Engineer: The target is a cell wall-associated NlpC family hydrolase from Streptomyces: MELGDAVPASNRGAAALAAAKSKVGTPYVWGATGPNSFDCSGLTSWAFAQAGYTIPRMSQDQANAGTRIASQSALKPGDLVIFYGDLHHVGFYAGNGQVLHAPKPGANVRYESINNMPYMFGVRI

The starting antibody Fv is: VH: QVQLVQSGAEVKKPGSSVKVSCKASGYTFTDYNYHWVRQAPGQGLEWMGIIWPKIDLTYYNQRFKGRVTITADESTSTAYMELSSLRSEDTAVYYCARSYFRRSYIDYWGQGTLVTVSS VL: DIVMTQTPLSLSVTPGQPASISCRSSQSLEDLHGNTWLHWYLQKPGQSPQLLIYKLSNRFSGVPDRFSGSGSGTDFTLKISRVEAEDVGVYYCMQTFQNPYTFGQGTKLEIK

The two are predicted to dock like this:
Amino acid sequence: MELGDAVPASNRGAAALAAAKSKVGTPYVWGATGPNSFDCSGLTSWAFAQAGYTIPRMSQDQANAGTRIASQSALKPGDLVIFYGDLHHVGFYAGNGQVLHAPKPGANVRYESINNMPYMFGVRI
Amino acid sequence: QVQLVQSGAEVKKPGSSVKVSCKASGYTFTDYNYHWVRQAPGQGLEWMGIIWPKIDLTYYNQRFKGRVTITADESTSTAYMELSSLRSEDTAVYYCARSYFRRSYIDYWGQGTLVTVSS
Amino acid sequence: DIVMTQTPLSLSVTPGQPASISCRSSQSLEDLHGNTWLHWYLQKPGQSPQLLIYKLSNRFSGVPDRFSGSGSGTDFTLKISRVEAEDVGVYYCMQTFQNPYTFGQGTKLEIK
């Protein structure tokens, strides 16, 4: 029964997360927007573009791209998650306390605990 | 020339409210975020909160327990801070300050507004 | 909330001599990229605060090179290589790693 499962925040978010999952292992490069390398907001903007939606390029602007979710407990897979006091990092909530993101130079697109970075809010597109 | 010009000094009674304005000029208002920071006489700086006008986001220091409201009016390039249920301990100089939208560090401060709370 | 603790709270320095101000945070201020979200401000007597150092070690425009910032993790230092009369005032560290943003208590610098 579909109603008993974790339901993605929107069809847009679910499709974008699926696109981002196909890029696990792809390198981080500052300023990159895919398909062969990404920065944090480059991954999220690229992933939404695969789902047919345009969101802003920078994480601070992506903070205004949808409905903000204050509590981590209200996050659903496909929601964006914004981190740090100046909003400079973003990833996808992937469920089960995990974030899918392009984290930093020298690393690849990967899953990581949401608790490793200071949570600000989620964004449901 | 960047300016942040605050409204004038105020004398208030306990239990009342004060609203301080901060008029920005010399740059595009929404390229910056606006902080409010207060300083009681002889004391240090206390961060009260921030507004991101470009994205209509506000974050408050919980110490004020819902007594502070920060707003921005893009059409007049003015940020506001309202502090309610005033107490004598709220006597302070109140500063507005700005940081670039994609930055968090304050790079310019207003002149300060003295608010005195006394009976 | 991140607590910022400055030492000393007051310091008196002979002109031309170095000064050092310490700031400690209750948790790391270092992000994923290794940037440290710690800033230093000076409030001269009767004035509004002014930015000296941003993101650990970057001097703001117009700040003399006798000012430098350093540190890592939770332990930060502002140094003045040669104190001048115009350096009198109260120095504050500030973190913007996460909200709410917080200041240290301040360090008052005086000339002997």

All structures and changes in binding here are computed predictions, not laboratory measurements.

Numbering each chain sequentially, what does swapping VL His33 to Gln do?

Analyst: The histidine hydrogen-bonds to the target's Pro103 backbone and rests against Lys104 and Pro105. The prediction is essentially unchanged, so the start remains the running best. Glutamine keeps the latter two contacts and bonds to target Tyr28 instead, probably an even trade.

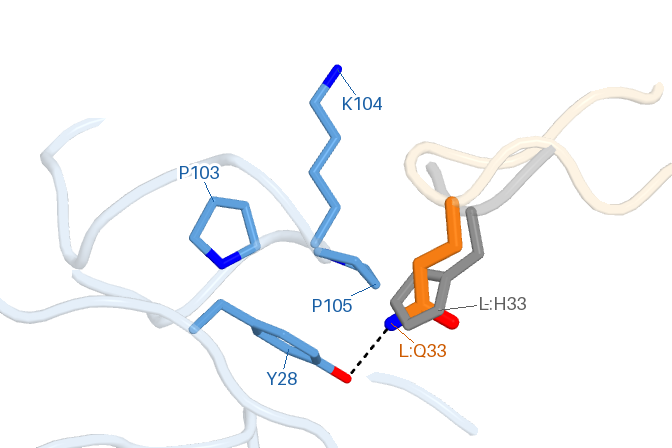
VL His33 (gray) to Gln (orange), with target Tyr28, Pro103, Lys104 and Pro105 in blue. Each close-up shows one of several predicted models, with close polar atoms joined by dashes; the text follows the consensus of the predictions, so the two can differ.

Engineer: What about VH Ile55 to His, VH Leu57 to Tyr and VL His33 to Tyr?

Analyst: On the target, Ile55 touches Asn64 and Arg68, Leu57 meets Arg68 and Phe121, and His33 lies along Pro103 to Pro105. The predicted loss is large. No reliable pose emerges; bulkier rings may crowd the site, but no single swap can be blamed.

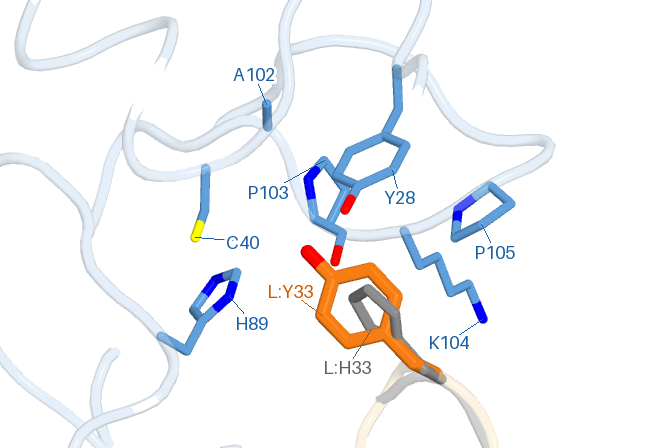
VL His33 to Tyr, overlaid on the earlier pose, near target Tyr28, His89 and Pro103.

Engineer: VH Arg103 to Ser?

Analyst: This CDR-H3 arginine only grazes target Asp86. The modelled interface improves, making this candidate the running best. Serine is just as marginal a contact, so the contacts don't explain the gain.

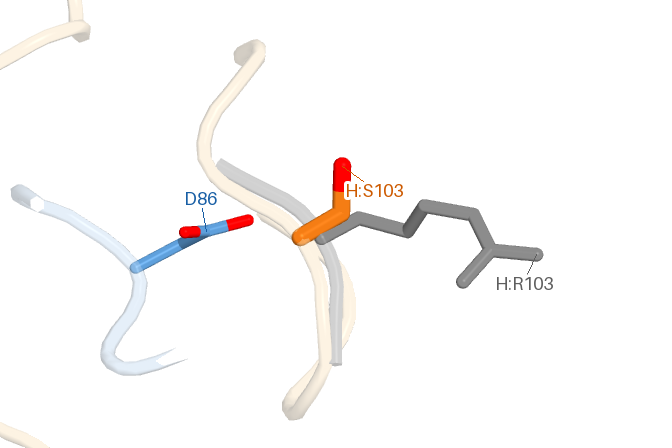
VH Arg103 to Ser, beside target Asp86.

Engineer: And VL His33 to Gln, Phe97 to Leu and Asn99 to Val together?

Analyst: His33 here touches target Tyr28 and Pro103 to Pro105. In CDR-L3, Phe97 meets target Tyr84, Gly85 and Pro118, and Asn99 meets Met120. There is a predicted gain, and all three carry forward. Leucine retains Tyr84 and the backbone bond to Gly85, valine retains Met120, and glutamine touches only Lys104. Valine may suit the greasy methionine better, though neither CDR-L3 swap is isolated.

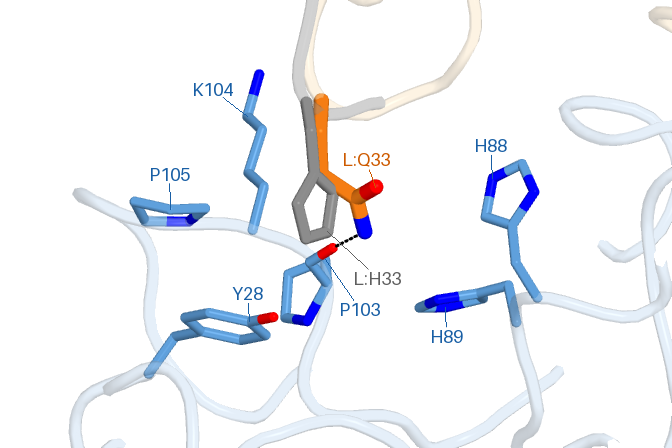
VL His33 to Gln, near target Tyr28, Pro103, Lys104 and Pro105.

Engineer: How do VH Phe101 to Asn, VH Arg102 to Glu and VL Asp31 to His fare?

Analyst: Both VH residues touch target Gln60, and Arg102 also reaches Met58 and forms a salt bridge with Asp61. Asp31 lies against target Tyr84 and hydrogen-bonds to His88. The modelled interface deteriorates sharply. Asparagine makes a backbone bond with Gln60, glutamate shifts to His88, and histidine keeps only Tyr84. Reversing the charge near Asp61 and losing the His88 bond may both contribute.

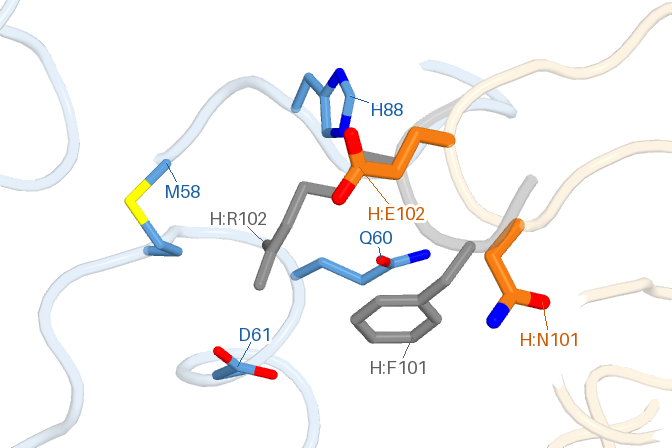
VH Arg102 to Glu and Phe101 to Asn, with target Met58, Gln60, Asp61 and His88.

Engineer: VL Trp37 to Phe?

Analyst: This framework tryptophan sits against target Asp86 and His88. The swap brings a predicted gain and joins the running best. Phenylalanine touches only His88, while VL Gln33 picks up target Pro105. A smaller ring perhaps fits more comfortably.

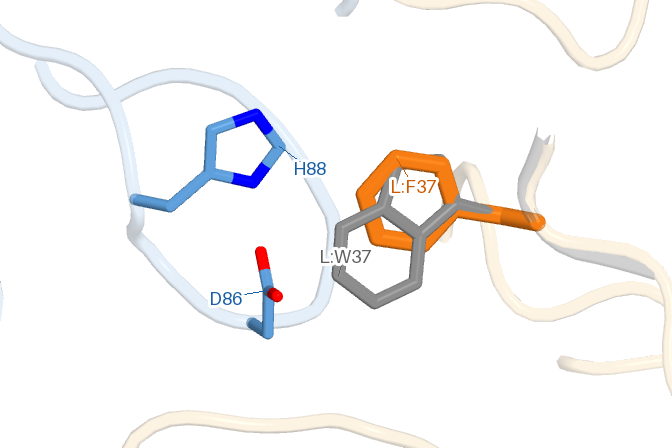
VL Trp37 to Phe, with target Asp86 and His88.

Engineer: What happens with VH Ser104 to Gln?

Analyst: The CDR-H3 serine nestles against target Asp86. A large predicted loss follows. Glutamine still touches Asp86, so the contacts offer no explanation, though space may be tight.

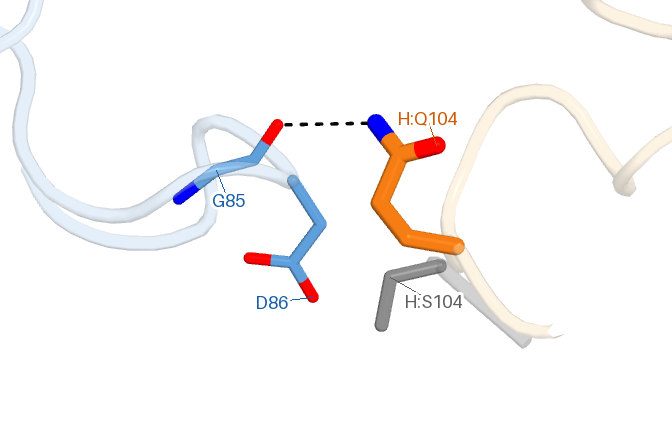
VH Ser104 to Gln, beside target Gly85 and Asp86.

Engineer: VL Asp31 to Leu?

Analyst: This CDR-L1 aspartate contacts target Tyr84 and bonds to His88. The modelled interface deteriorates badly. Leucine keeps only Tyr84, neighbouring VL Leu32 loses its backbone bond to that tyrosine, and VH Lys54 loses its salt bridge to target Asp61. Leucine's side chain cannot hydrogen-bond, which suggests the His88 bond helps position the Fv.

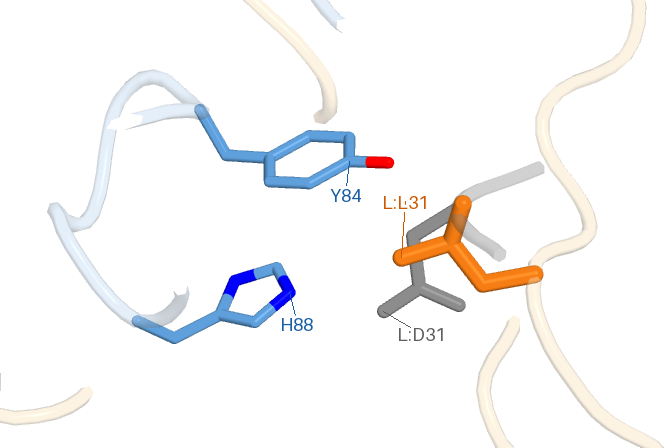
VL Asp31 to Leu, with target Tyr84 and His88.

Engineer: And VL Phe37 to Tyr?

Analyst: The phenylalanine leans on target His88. The prediction holds level, so Phe37 stays. Tyrosine keeps that contact and adds a hydrogen bond to His88, which may only repay the cost of taking its hydroxyl out of water.

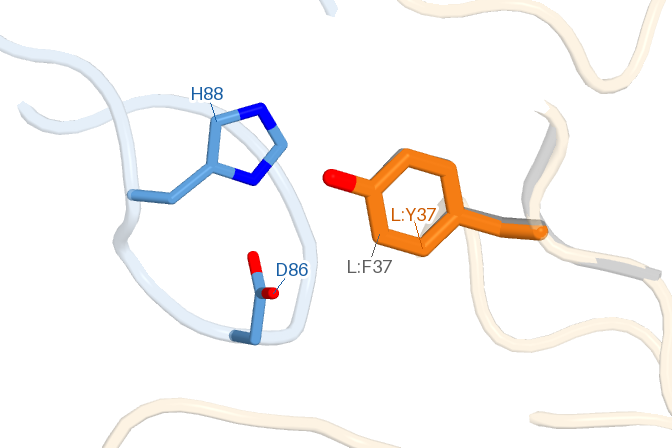
VL Phe37 to Tyr, with target Asp86 and His88.

Engineer: VH Asp56 to Arg?

Analyst: This CDR-H2 residue bonds through its backbone to target Arg68. There is no appreciable predicted change, and the running best stands. Arginine makes the same bond, presumably because the side chain takes no part in it.

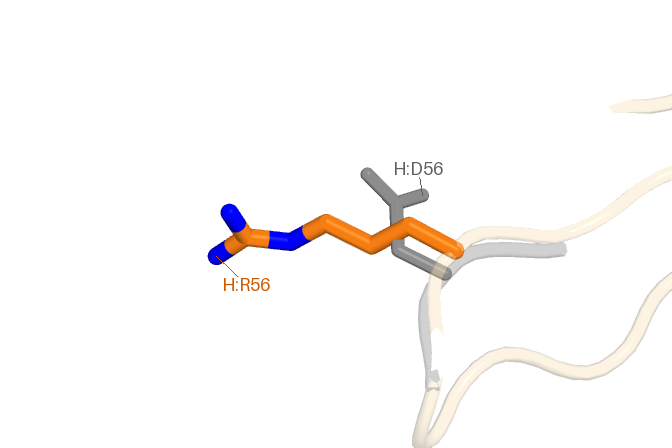
VH Asp56 to Arg, with no target residue close enough to draw.

Engineer: How about VH Ser104 to Tyr?

Analyst: Serine's one partner is target Asp86. This candidate shows a heavy predicted loss. Tyrosine still meets Asp86, but VH Arg102 loses its hydrogen bond to target Gln60, as though the ring displaces the loop.

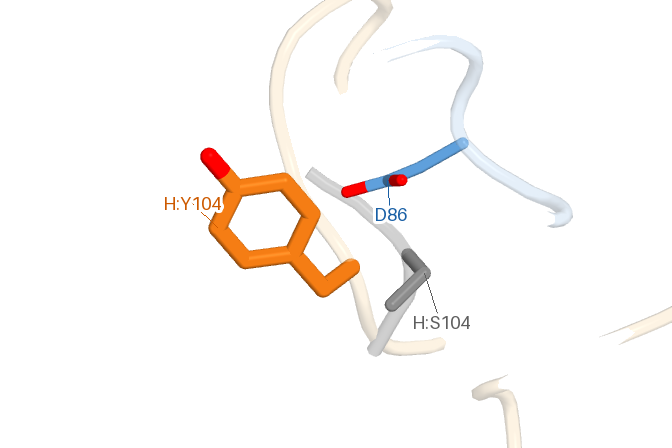
VH Ser104 to Tyr, beside target Asp86.

Engineer: And VH Ser104 to Phe?

Analyst: From the same serine contact with target Asp86, the modelled interface again deteriorates steeply. Phenylalanine touches Asp86, but VH Arg102 lets go of target Gln60, and VH Asp56 loses its bond to target Arg68. With glutamine, tyrosine and phenylalanine all costly, size is a likelier cause than polarity.

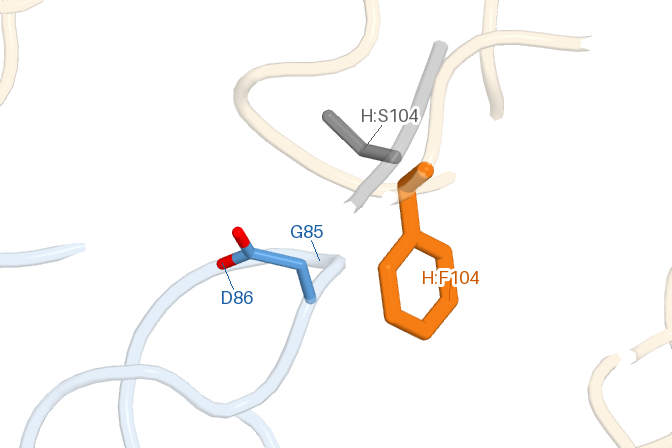
VH Ser104 to Phe, beside target Gly85 and Asp86.

Engineer: What of VH Ile55 to Asp, VH Ser104 to Tyr and VL Leu97 to Ala?

Analyst: On the target, Ile55 contacts Asn64 and Arg68, Ser104 contacts Asp86, and Leu97 contacts Tyr84 and Gly85. The result is a large predicted loss, with no trustworthy placement of the Fv. Tyr104 is costly alone and could account for it, leaving the other swaps' effects unknown.

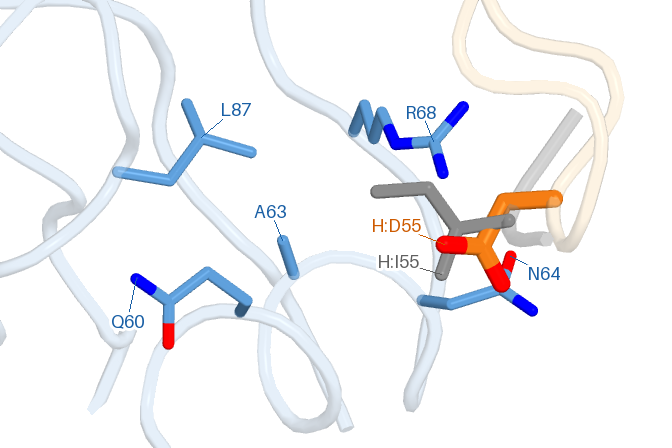
VH Ile55 to Asp, overlaid on the earlier pose, near target Asn64, Arg68 and Leu87.

Engineer: VH Ile55 to Gln alone?

Analyst: Isoleucine presses against target Asn64 while its backbone bonds to Arg68. The modelled interface deteriorates greatly. Glutamine keeps the bond but loses Asn64, and the VH links from Lys54, Asp56 and Arg102 to target Asp61, Arg68 and Met58, respectively, disappear. The branched hydrophobic side chain probably helps seat CDR-H2 on the target's helix.

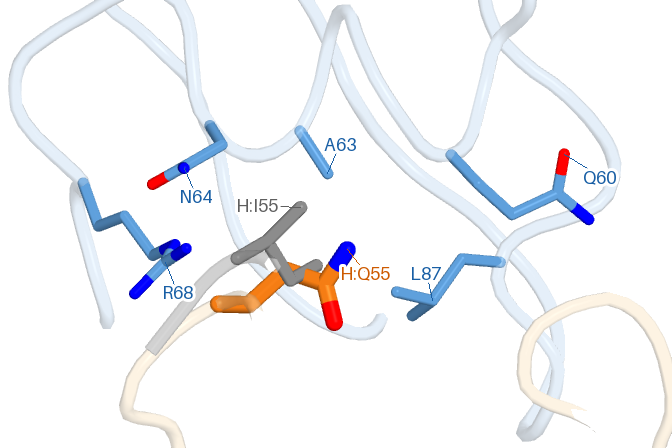
VH Ile55 to Gln, near target Asn64, Arg68 and Leu87.

Engineer: VL Asp31 to Pro?

Analyst: Aspartate engages target Tyr84 and His88. The predicted loss is severe. Proline retains only Tyr84; as with leucine, VL Leu32's backbone bond and VH Lys54's salt bridge go, and VH Ser104 also leaves target Asp86. Proline may distort the loop, but the missing His88 bond is the common thread.

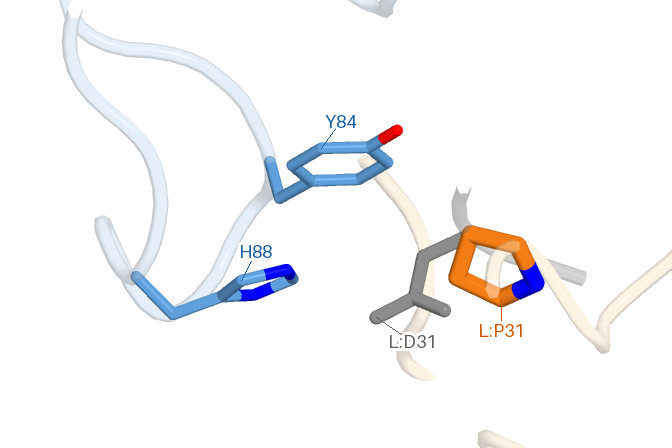
VL Asp31 to Pro, with target Tyr84 and His88.

Engineer: What do VH Ile55 to His, VL Asp31 to Arg and VL Gln33 to Ala give?

Analyst: On the target, Ile55 meets Asn64 and Arg68, Asp31 meets Tyr84 and His88, and Gln33 meets Tyr28, Lys104 and Pro105. The modelled interface deteriorates drastically, and the pose is too uncertain to read. Disturbing two sensitive positions, VH 55 and VL 31, is a plausible cause.

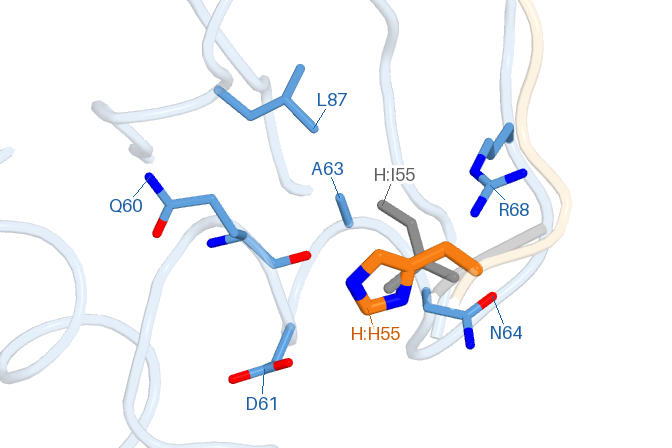
VH Ile55 to His, overlaid on the earlier pose, near target Asp61, Asn64 and Arg68.

Engineer: And VH Ile55 to Asn, VH Arg102 to Val and VL Asp31 to His?

Analyst: Ile55 and Asp31 have those same partners, and Arg102 holds target Met58, Gln60 and Asp61. This is another large predicted loss, without a dependable pose. Valine cannot form the salt bridge, but any of the three swaps may contribute.

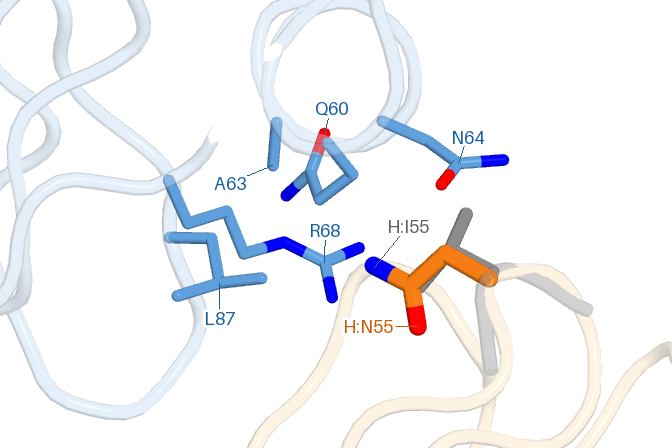
VH Ile55 to Asn, overlaid on the earlier pose, near target Gln60, Asn64 and Arg68.

Engineer: Which candidate is best overall?

Analyst: The one combining VH Arg103 to Ser with VL His33 to Gln, Trp37 to Phe, Phe97 to Leu and Asn99 to Val, a large predicted gain over the start: VH: QVQLVQSGAEVKKPGSSVKVSCKASGYTFTDYNYHWVRQAPGQGLEWMGIIWPKIDLTYYNQRFKGRVTITADESTSTAYMELSSLRSEDTAVYYCARSYFRSSYIDYWGQGTLVTVSS VL: DIVMTQTPLSLSVTPGQPASISCRSSQSLEDLQGNTFLHWYLQKPGQSPQLLIYKLSNRFSGVPDRFSGSGSGTDFTLKISRVEAEDVGVYYCMQTLQVPYTFGQGTKLEIK

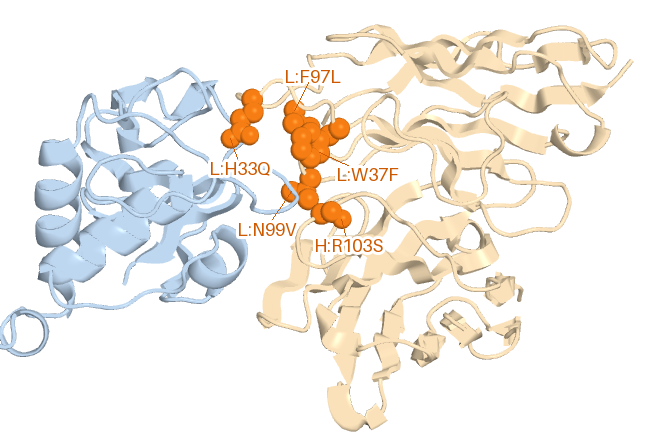
The final complex, with the target pale blue, the binder pale orange and side chains that differ from the start as orange spheres.

Engineer: So what does this target want from a binder?

Analyst: The predictions favor aspartate at VL 31 to bond with target His88, hydrophobic isoleucine at VH 55 against target Asn64, and a small serine at VH 104 beside target Asp86. They prefer a single aromatic ring to tryptophan at VL 37, and serine to arginine at VH 103.

Combined swaps give weaker support for arginine at VH 102, facing target Asp61, and for aliphatic residues at VL 97 and 99, against target Tyr84 and Met120. VL 33 accepts histidine or glutamine, and VH 56 takes aspartate or arginine. The predictions argue against bulk at VH 104, a polar replacement at VH 55, and any swap at VL 31 that gives up the His88 bond.